User: How can a nanobody grip a site that mixes arginine-rich loops, acidic patches and exposed hydrophobic side chains? The target is archaemetzincin from Haloarcula marismortui.

Target sequence: MHVDIVPVGEVSAQVKREASDGLRSVYDCEVSMHEPQSIPAGAYDGDRDQYRAEEFIDLARRVGSGGKNIAITPKDLFYRRRNYVFGLAYLGGSGSVISTYRLQTSSDGGFSNRSAGEIFSQRVRKEVVHEVGHTLGLEHCDNKRCVMNFSPTVRQVDVKEVSLCGSCQRNVL

Starting nanobody: QWQLVESGGGLVQAGGSLRLSCTASGFTLKYNVMGWYRQTAGNEREWVALIDDDDKTNYADSVKGRFTISRDNAKNTVYLQMNSLKPEDTAVYYCTATKYRGDIIIAEYWGQGTPVTVSS

This is the structural model for those sequences.
């Protein structure tokens, strides 16, 4: 399996490294890191001060060459009625996106740098693995420790593991 | 088998109006997020409007105040009322339906498109 990572906007080396390392570790896949892309025209919603997540997916599919494409962006995303999303993916499709905007401890860095930095890196890894898992056909898992558990808050992201549970592993690995 | 069929496109003068219709068959649009996109030759598709399953609407900045999306669940049809049309509104208009759960897009349907030409 090959995964194309498409950075959109200013994406740090740490985020790129965590994304690629997480995918290789969990899925034993090949990973390509693409050159950063500009924010998609028309993605911005002025009433929300947020960006439409699906526009980033469309961009990732155009830039990527393979069957699995994931956009990564620091911009705040929404999808439909959800006030925000950490990510979005097509179930069994080729496209996905994650946002790092809300994965930070706070906009002003409210925890110790050591703890906040490690927590952030793990959140990035978990969300990337989660969304790529959807593109492989995995739905949400009821096991709260599984990376595939639906985790709409960073607290819920923090309690789960980066790895697939045994049941989810058997469905894709 | 599912289908989305757009109709109501055509030629209209600048400042005029058109109403596009999109009728679903093979599924019930009531439980889907319905939307309109448009595409000009040589360009990527552009989002225009959407109406969610709670009838909340949202519009691209370029059409706010001029276009209105609505649905009639009894007729399984979504509409795009386009007023104060401009030459830059010239495009092929596509109807879409999306089924999702949380952060997963489960299904996405597209119509064949209906052309709209706005002459100056």
């Amino acid at each position: 399996m090959h995964v194309d990572i498409v950075p959109v906007g200013e994406v740090s080396a740490q985020v790129k490294r965590e994304a690629s390392d997480g995918l290789r570790s969990v899925y034993d896949c090949e990973v390509s890191m693409h050159e950063p892309q500009s924010i998609p025209a028309g993605a911005y919603d002025g009433d929300r001060d947020q960006y439409r997540a699906e526009e980033f997916i469309d961009l990732a599919r155009r830039v990527g060459s393979g069957g699995k494409n994931i956009a990564i962006t620091p911009k705040d995303l929404f999808y439909r009625r959800r006030n925000y999303v950490f990510g979005l993916a097509y179930l069994g499709g080729s496209g996905s996106v994650i946002s790092t905007y809300r994965l930070q401890t706070s906009s002003d860095g409210g925890f110790s740098n050591r703890s906040a930095g490690e927590i952030f890196s793990q959140r990035v890894r978990k969300e990337v693995v989660h969304e790529v898992g959807h593109t492989l056909g995995l739905e949400h898992c009821d096991n709260k420790r599984c990376v595939m558990n639906f985790s709409p808050t960073v607290r819920q992201v923090d309690v789960k593991e980066v790895s697939l549970c045994g049941s989810c592993q058997r469905n894709v690995l | 088998q599912w289908q989305l069929v757009e109709s109501g496109g055509g030629l209209v003068q600048a400042g005029g109006s058109l109403r596009l219709s999109c009728t679903a068959s093979g599924f019930t649009l009531k439980y889907n997020v319905m939307g309109w996109y448009r595409q000009t030759a040589g360009n990527e598709r552009e989002w225009v409007a959407l109406i969610d399953d709670d009838d909340k609407t949202n519009y691209a900045d370029s059409v706010k105040g001029r276009f209105t999306i609505s649905r009639d669940n009894a007729k399984n049809t979504v509409y795009l009322q386009m007023n104060s049309l401009k030459p830059e509104d010239t495009a092929v208009y596509y109807c879409t339906a999306t089924k999702y759960r949380g952060d997963i897009i489960i299904a996405e349907y597209w119509g064949q498109g209906t052309p709209v030409t706005v002459s100056s």

Model: It has to satisfy charges of both signs while covering the nonpolar surface. In the starting model, the nanobody's CDR2 aspartates pair with target Arg81, and its CDR3 backbone hydrogen-bonds to that of target Ala89 and Leu91. All structures and binding effects here are computed, not measured. Numbering runs sequentially along each chain, without an antibody scheme.

User: What does changing the nanobody's Glu108 to Gln do?

Model: The mutant comes out slightly ahead in the prediction and becomes the best design so far. Both versions of this CDR3 residue lie against target Tyr90 and hydrogen-bond to it, so that contact apparently needs no charge. Elsewhere, binder Asp61 gains a hydrogen bond to the target's Gly46 backbone but approaches its negatively charged Asp45, leaving the source of the gain unclear.

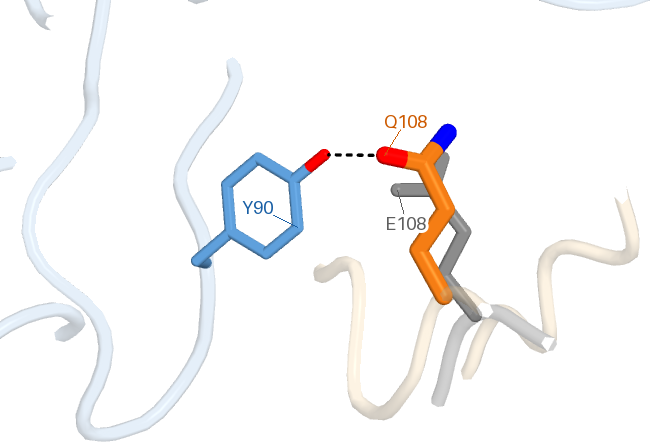
Glu108 to Gln, with the old side chain gray, the new one orange and target Tyr90 blue. Here and below, any dashes link polar atoms that lie close in one sampled model; the text counts only contacts that most of the models share.

User: And Tyr100 to Trp?

Model: This is expected to be a weaker binder, so Tyr100 stays. In CDR3, the tyrosine hydrogen-bonds to target Glu54 and rests against Tyr79, Arg80 and Leu88. Tryptophan reaches target Arg81 and Arg82 but gives up Glu54 and Leu88, and the nanobody shifts. The larger ring, lacking a hydroxyl, probably fits less well.

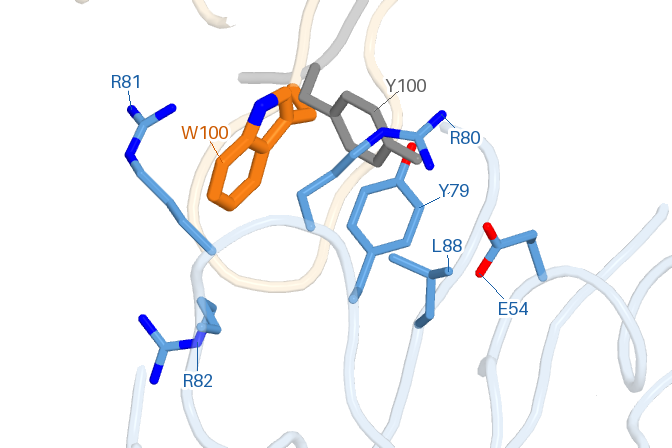
Tyr100 to Trp, with target Glu54, Tyr79, Arg80, Arg81, Arg82 and Leu88.

User: What about Asp52 to Leu in CDR2?

Model: The prediction is about level, and Asp52 remains. A salt bridge to target Arg80 gives way to packing against both Arg80 and Arg81. Arginine has a hydrocarbon stem, so nonpolar contact may compensate for the lost charge pair.

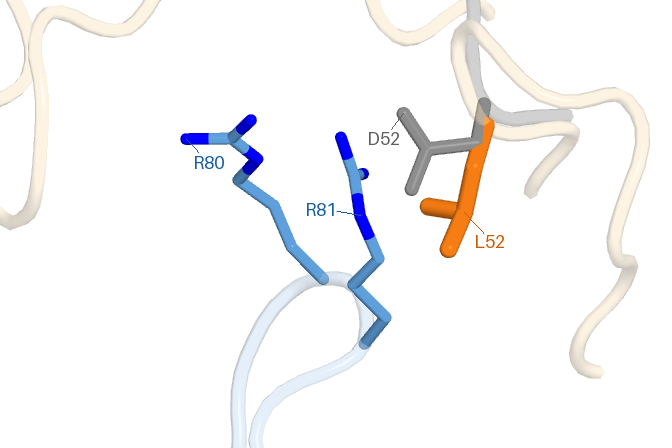
Asp52 to Leu, with target Arg80 and Arg81.

User: How does Asn58 to Tyr fare?

Model: Predicted binding hardly changes, and the substitution is dropped. This CDR2 asparagine only grazes target Asp45, Arg48, Phe78 and Arg80. Tyrosine merely brushes the nearby arginines, so its ring seems to find no snug site.

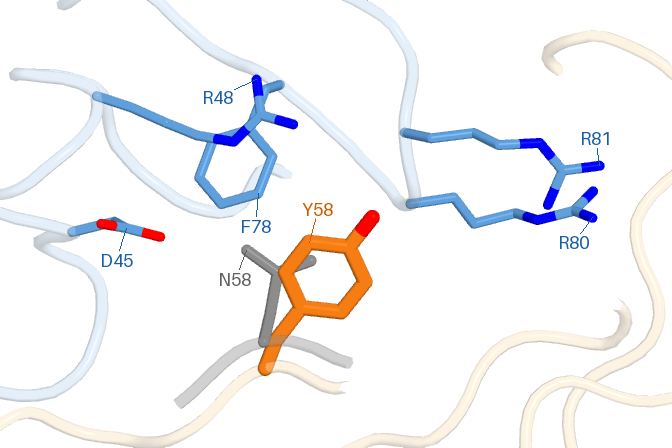
Asn58 to Tyr, with target Asp45, Arg48, Phe78, Arg80 and Arg81.

User: What if Val33 to Gln, Asp53 to Trp and Asp103 to Tyr come together?

Model: That mutant comes out far behind in the prediction and is discarded. Beforehand, Val33 in CDR1 touches target Arg80, Asp53 in CDR2 pairs with its charge, and Asp103 in CDR3 forms a salt bridge to target Arg82. The mutant cannot be placed reliably on the target. Removing those charge pairs while adding bulk may be responsible, but no single substitution can be blamed.

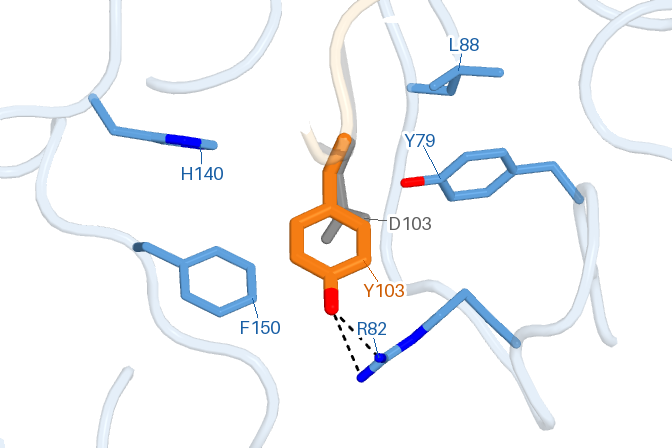
Asp103 to Tyr, with target Tyr79, Arg82 and Phe150.

User: And Lys56 to Tyr, Asp103 to His and Ile106 to Leu?

Model: This is expected to be a far stronger binder, and all three enter the best design so far. In CDR2, Tyr56 keeps lysine's contact with target Arg81, adds a hydrogen bond to target Arg48 and removes a positive charge beside these arginines. In CDR3, His103 still engages target Tyr79 and Phe150, while a hydrogen bond and packing replace the salt bridge to Arg82. Leu106 covers target Leu91 as isoleucine does. This mutant alone cannot apportion the credit.

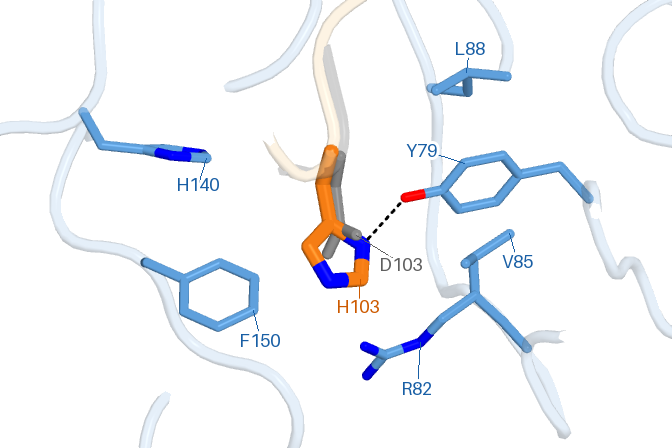
Asp103 to His, with target Tyr79, Arg82 and Phe150.

User: What does Tyr31 to Asp do?

Model: It makes little predicted difference, so Tyr31 stays. Neither side chain makes lasting contact with the target from this CDR1 position, which probably explains the tolerance.

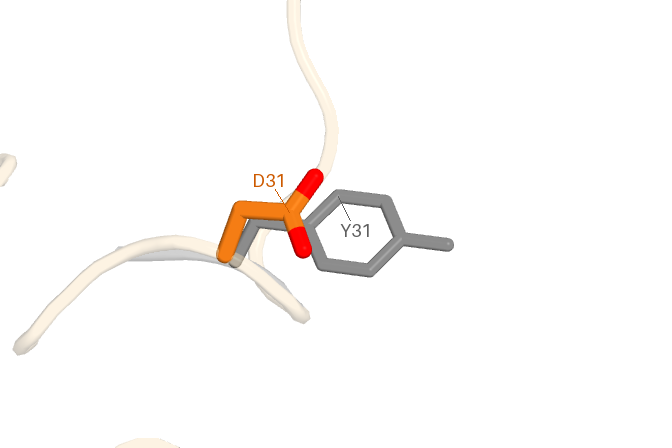
Tyr31 to Asp, with no target residue close enough to draw.

User: And Thr57 to Arg?

Model: The prediction is again a tie, and Thr57 is retained. Although it neighbours Tyr56 in CDR2, this position has no steady hold on the target with either residue.

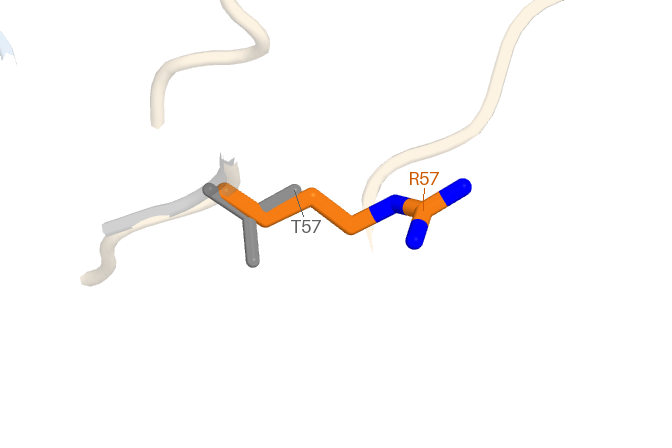
Thr57 to Arg, with no target residue within drawing range.

User: What happens on reverting His103 to Asp?

Model: Binding is expected to be about the same, and His103 stays. Aspartate restores the salt bridge to target Arg82 and keeps contact with Tyr79 and Phe150. This suggests that the earlier large gain comes mainly from Tyr56, Leu106 or both.

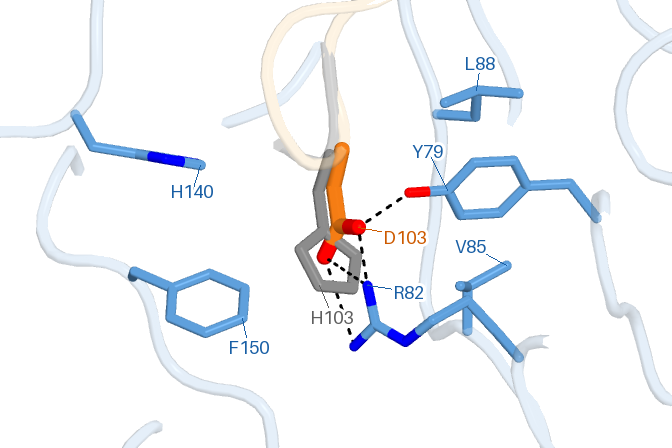
His103 to Asp, with target Tyr79, Arg82 and Phe150.

User: How about Asp52 to Leu, Asn58 to Ala and Ile104 to Met?

Model: Together they come out behind in the prediction and are not kept. Leu52 trades the salt bridge to target Arg80 for packing, and Ala58 loses the hydrogen bond that asparagine now makes to target Asp45. In CDR3, Met104 stays against target Leu91 and His134 but touches Glu139 instead of His140. The lost polar contacts may add up, though the causes are not separated.

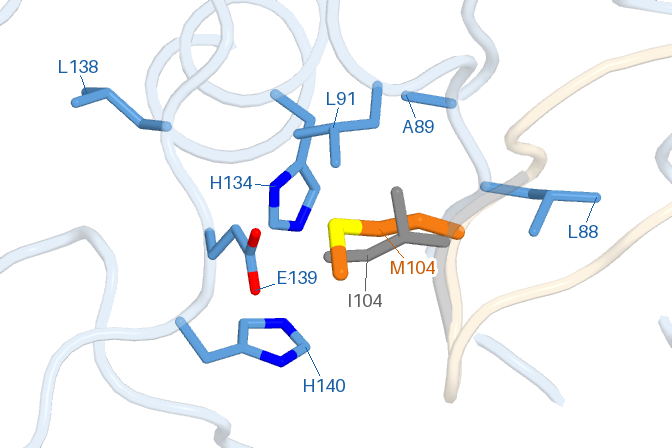
Ile104 to Met, with target Leu91, His134, Glu139 and His140.

User: And Ala107 to Met?

Model: The mutant draws level in the prediction, leaving Ala107 in place. Either CDR3 residue only skims target Tyr90, so the extra length apparently adds nothing useful.

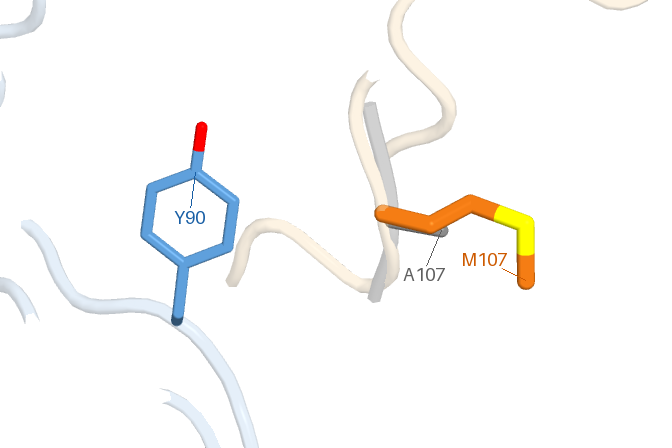
Ala107 to Met, with target Tyr90.

User: What about Ile105 to Phe?

Model: A far weaker binder is expected, so Ile105 stays. This CDR3 residue nestles against target Leu88 and Tyr90 while its backbone hydrogen-bonds to those of Ala89 and Leu91. With phenylalanine, no dependable binding arrangement emerges. The ring may be too bulky to let the backbones pair, whereas branched isoleucine suits an extended chain.

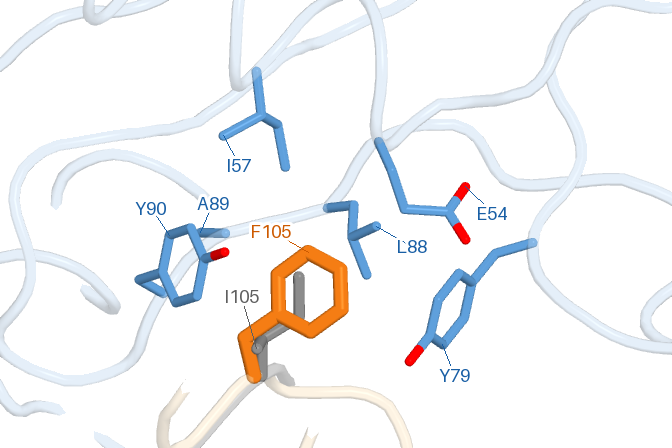
Ile105 to Phe, with target Tyr79, Leu88, Ala89 and Tyr90.

User: How does Ile104 to Met do alone?

Model: It comes out slightly ahead in the prediction and joins the best design so far. Methionine keeps target Leu91 and His134 and loses His140, so the contacts do not explain the gain, although a flexible chain might settle more comfortably. The earlier setback involving Met104 therefore probably reflects its companion substitutions.

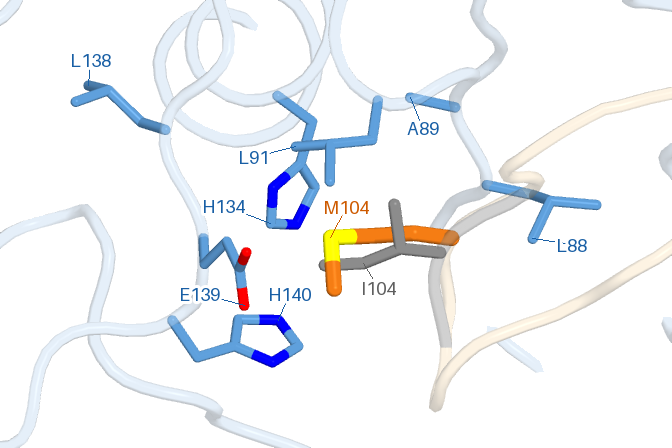
Ile104 to Met, with target Leu91, His134 and His140.

User: And Tyr56 to Gln?

Model: The prediction puts this mutant behind, and Tyr56 is kept. Glutamine still touches target Arg81 and hydrogen-bonds to it, but the bond to target Arg48 disappears, as does binder Asp54's salt bridge to Arg81. Tyrosine's reach and flat ring seem better suited to these arginines.

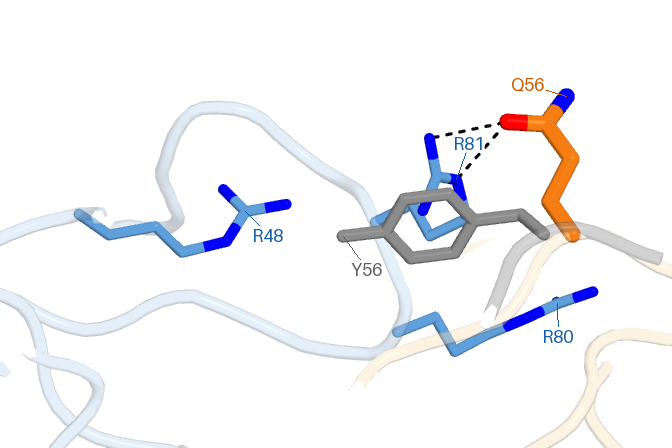
Tyr56 to Gln, with target Arg48, Arg80 and Arg81.

User: What does Tyr100 to Lys do?

Model: It falls far behind in the prediction and is rejected. Lysine loses the hydrogen bond to target Glu54 and the contact with Tyr79, and brings a positive charge beside target Arg80. Taken with tryptophan, this suggests that both the size of tyrosine's ring and its hydroxyl matter.

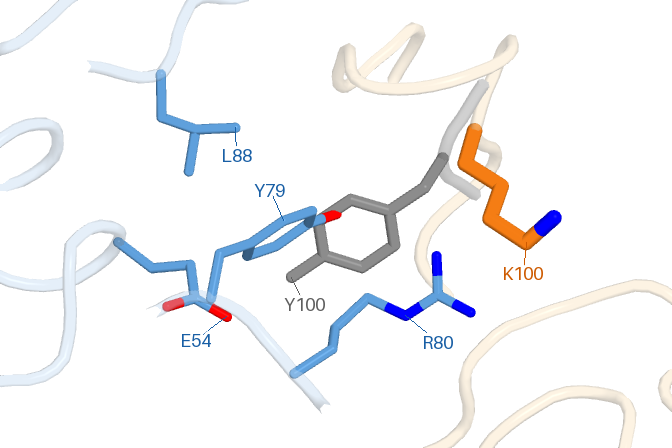
Tyr100 to Lys, with target Glu54, Tyr79, Arg80 and Leu88.

User: What about Asp52 to Arg, His103 to Tyr and Met104 to Phe?

Model: This mutant is expected to be a far weaker binder, and none of it carries forward. Arg52 bonds to the backbone of target Arg80 but forfeits the salt bridge and sits near positive Arg48 and Arg81. Tyr103 loses target Tyr79 while bonding to Arg82, and Phe104 spreads onto target Glu139 and His140. Charge repulsion is a plausible cause, but the larger rings could contribute.

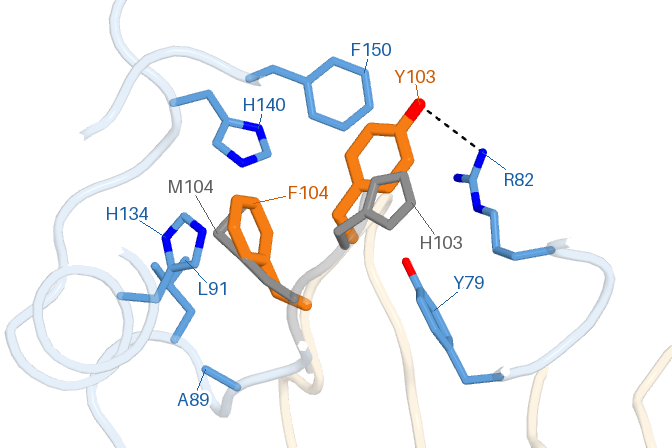
His103 to Tyr and Met104 to Phe, with target Tyr79, Arg82, Leu91, His134, His140 and Phe150.

User: And His103 to Glu?

Model: Predicted binding is essentially unchanged, so His103 remains. Glutamate keeps target Phe150, lets go of Tyr79 and Arg82, and approaches negative Glu131. A new backbone hydrogen bond with target Ala89 may offset those costs.

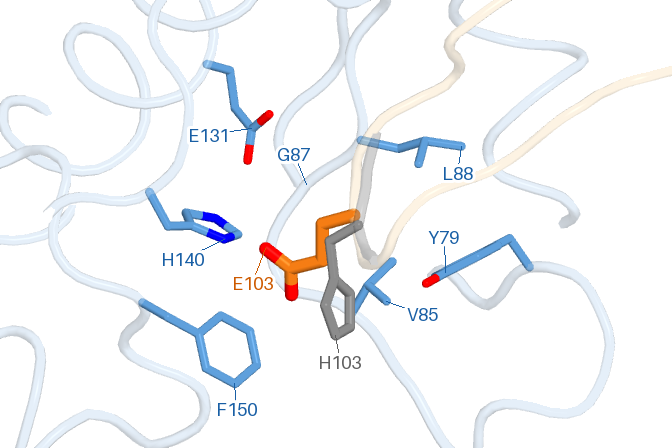
His103 to Glu, with target Tyr79, Glu131 and Phe150.

User: How do Met34 to Leu, Asp52 to Leu and His103 to Asp fare together?

Model: They come out far behind in the prediction and are set aside. Position 34 in CDR1 has no stable target contact either way. Leu52 loses the salt bridge to target Arg80, while Asp103 pairs with target Arg82 but leaves Tyr79 and Phe150. Those two substitutions are each neutral in earlier designs, so the loss may reflect their combination, the changed background or an effect of Leu34 on the nanobody's core.

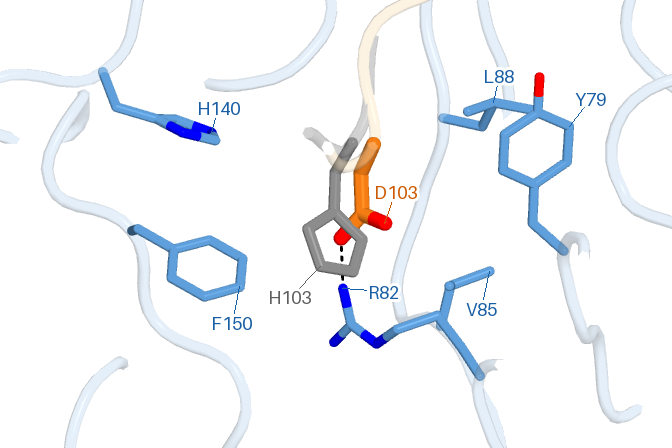
His103 to Asp, with target Tyr79, Arg82 and Phe150.

User: What about Arg101 to His?

Model: It probably comes out behind in the prediction, so Arg101 stays. This CDR3 residue's salt bridge to target Glu139 becomes a hydrogen bond. Histidine is shorter and mostly uncharged, which may make it a poorer partner for the carboxylate.

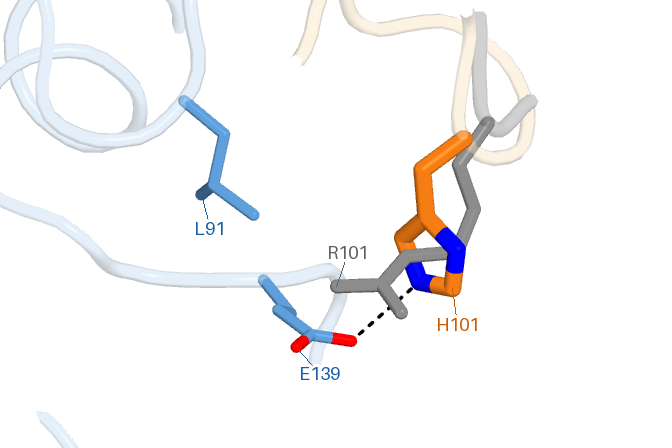
Arg101 to His, with target Leu91 and Glu139.

User: Which design is best overall?

Model: It carries Lys56 to Tyr, Asp103 to His, Ile104 to Met, Ile106 to Leu and Glu108 to Gln. Its interface is modelled with confidence, and it is expected to be a far stronger binder than the start.

Final nanobody: QWQLVESGGGLVQAGGSLRLSCTASGFTLKYNVMGWYRQTAGNEREWVALIDDDDYTNYADSVKGRFTISRDNAKNTVYLQMNSLKPEDTAVYYCTATKYRGHMILAQYWGQGTPVTVSS

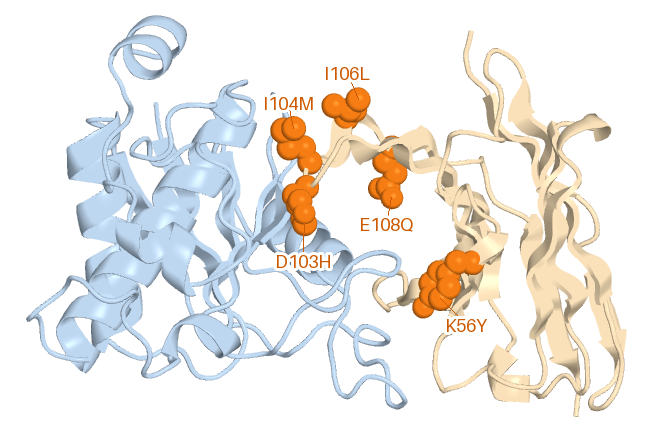
The final complex, with the target pale blue, the nanobody pale orange and the substituted side chains as orange spheres.

User: What does this target want from a binder?

Model: The predictions favor a CDR3 whose backbone pairs with target Ala89 and Leu91, with binder Ile105 at that pairing and aliphatic Met104 and Leu106 covering Leu91. They favor tyrosine at binder position 100, linking target Glu54, Tyr79 and Arg80, and probably arginine at 101, facing target Glu139. At binder position 108, glutamine has a slight edge, while 103 accepts histidine, aspartate or glutamate as single changes.

Against the target's arginines, the predictions favor a CDR2 with Tyr56, alongside aspartates at 52 to 54, although leucine alone is tolerated at 52. Framework residues Tyr37, Glu44 and Lys64 add modelled polar contacts whose importance is untested, and the single substitutions at 31, 57, 58 and 107 offer little.

The predictions argue against a bulky ring at binder position 105, tryptophan or lysine at 100 and glutamine at 56. More tentatively, they discourage placing positive charge against the target's arginines or removing several polar contacts at once.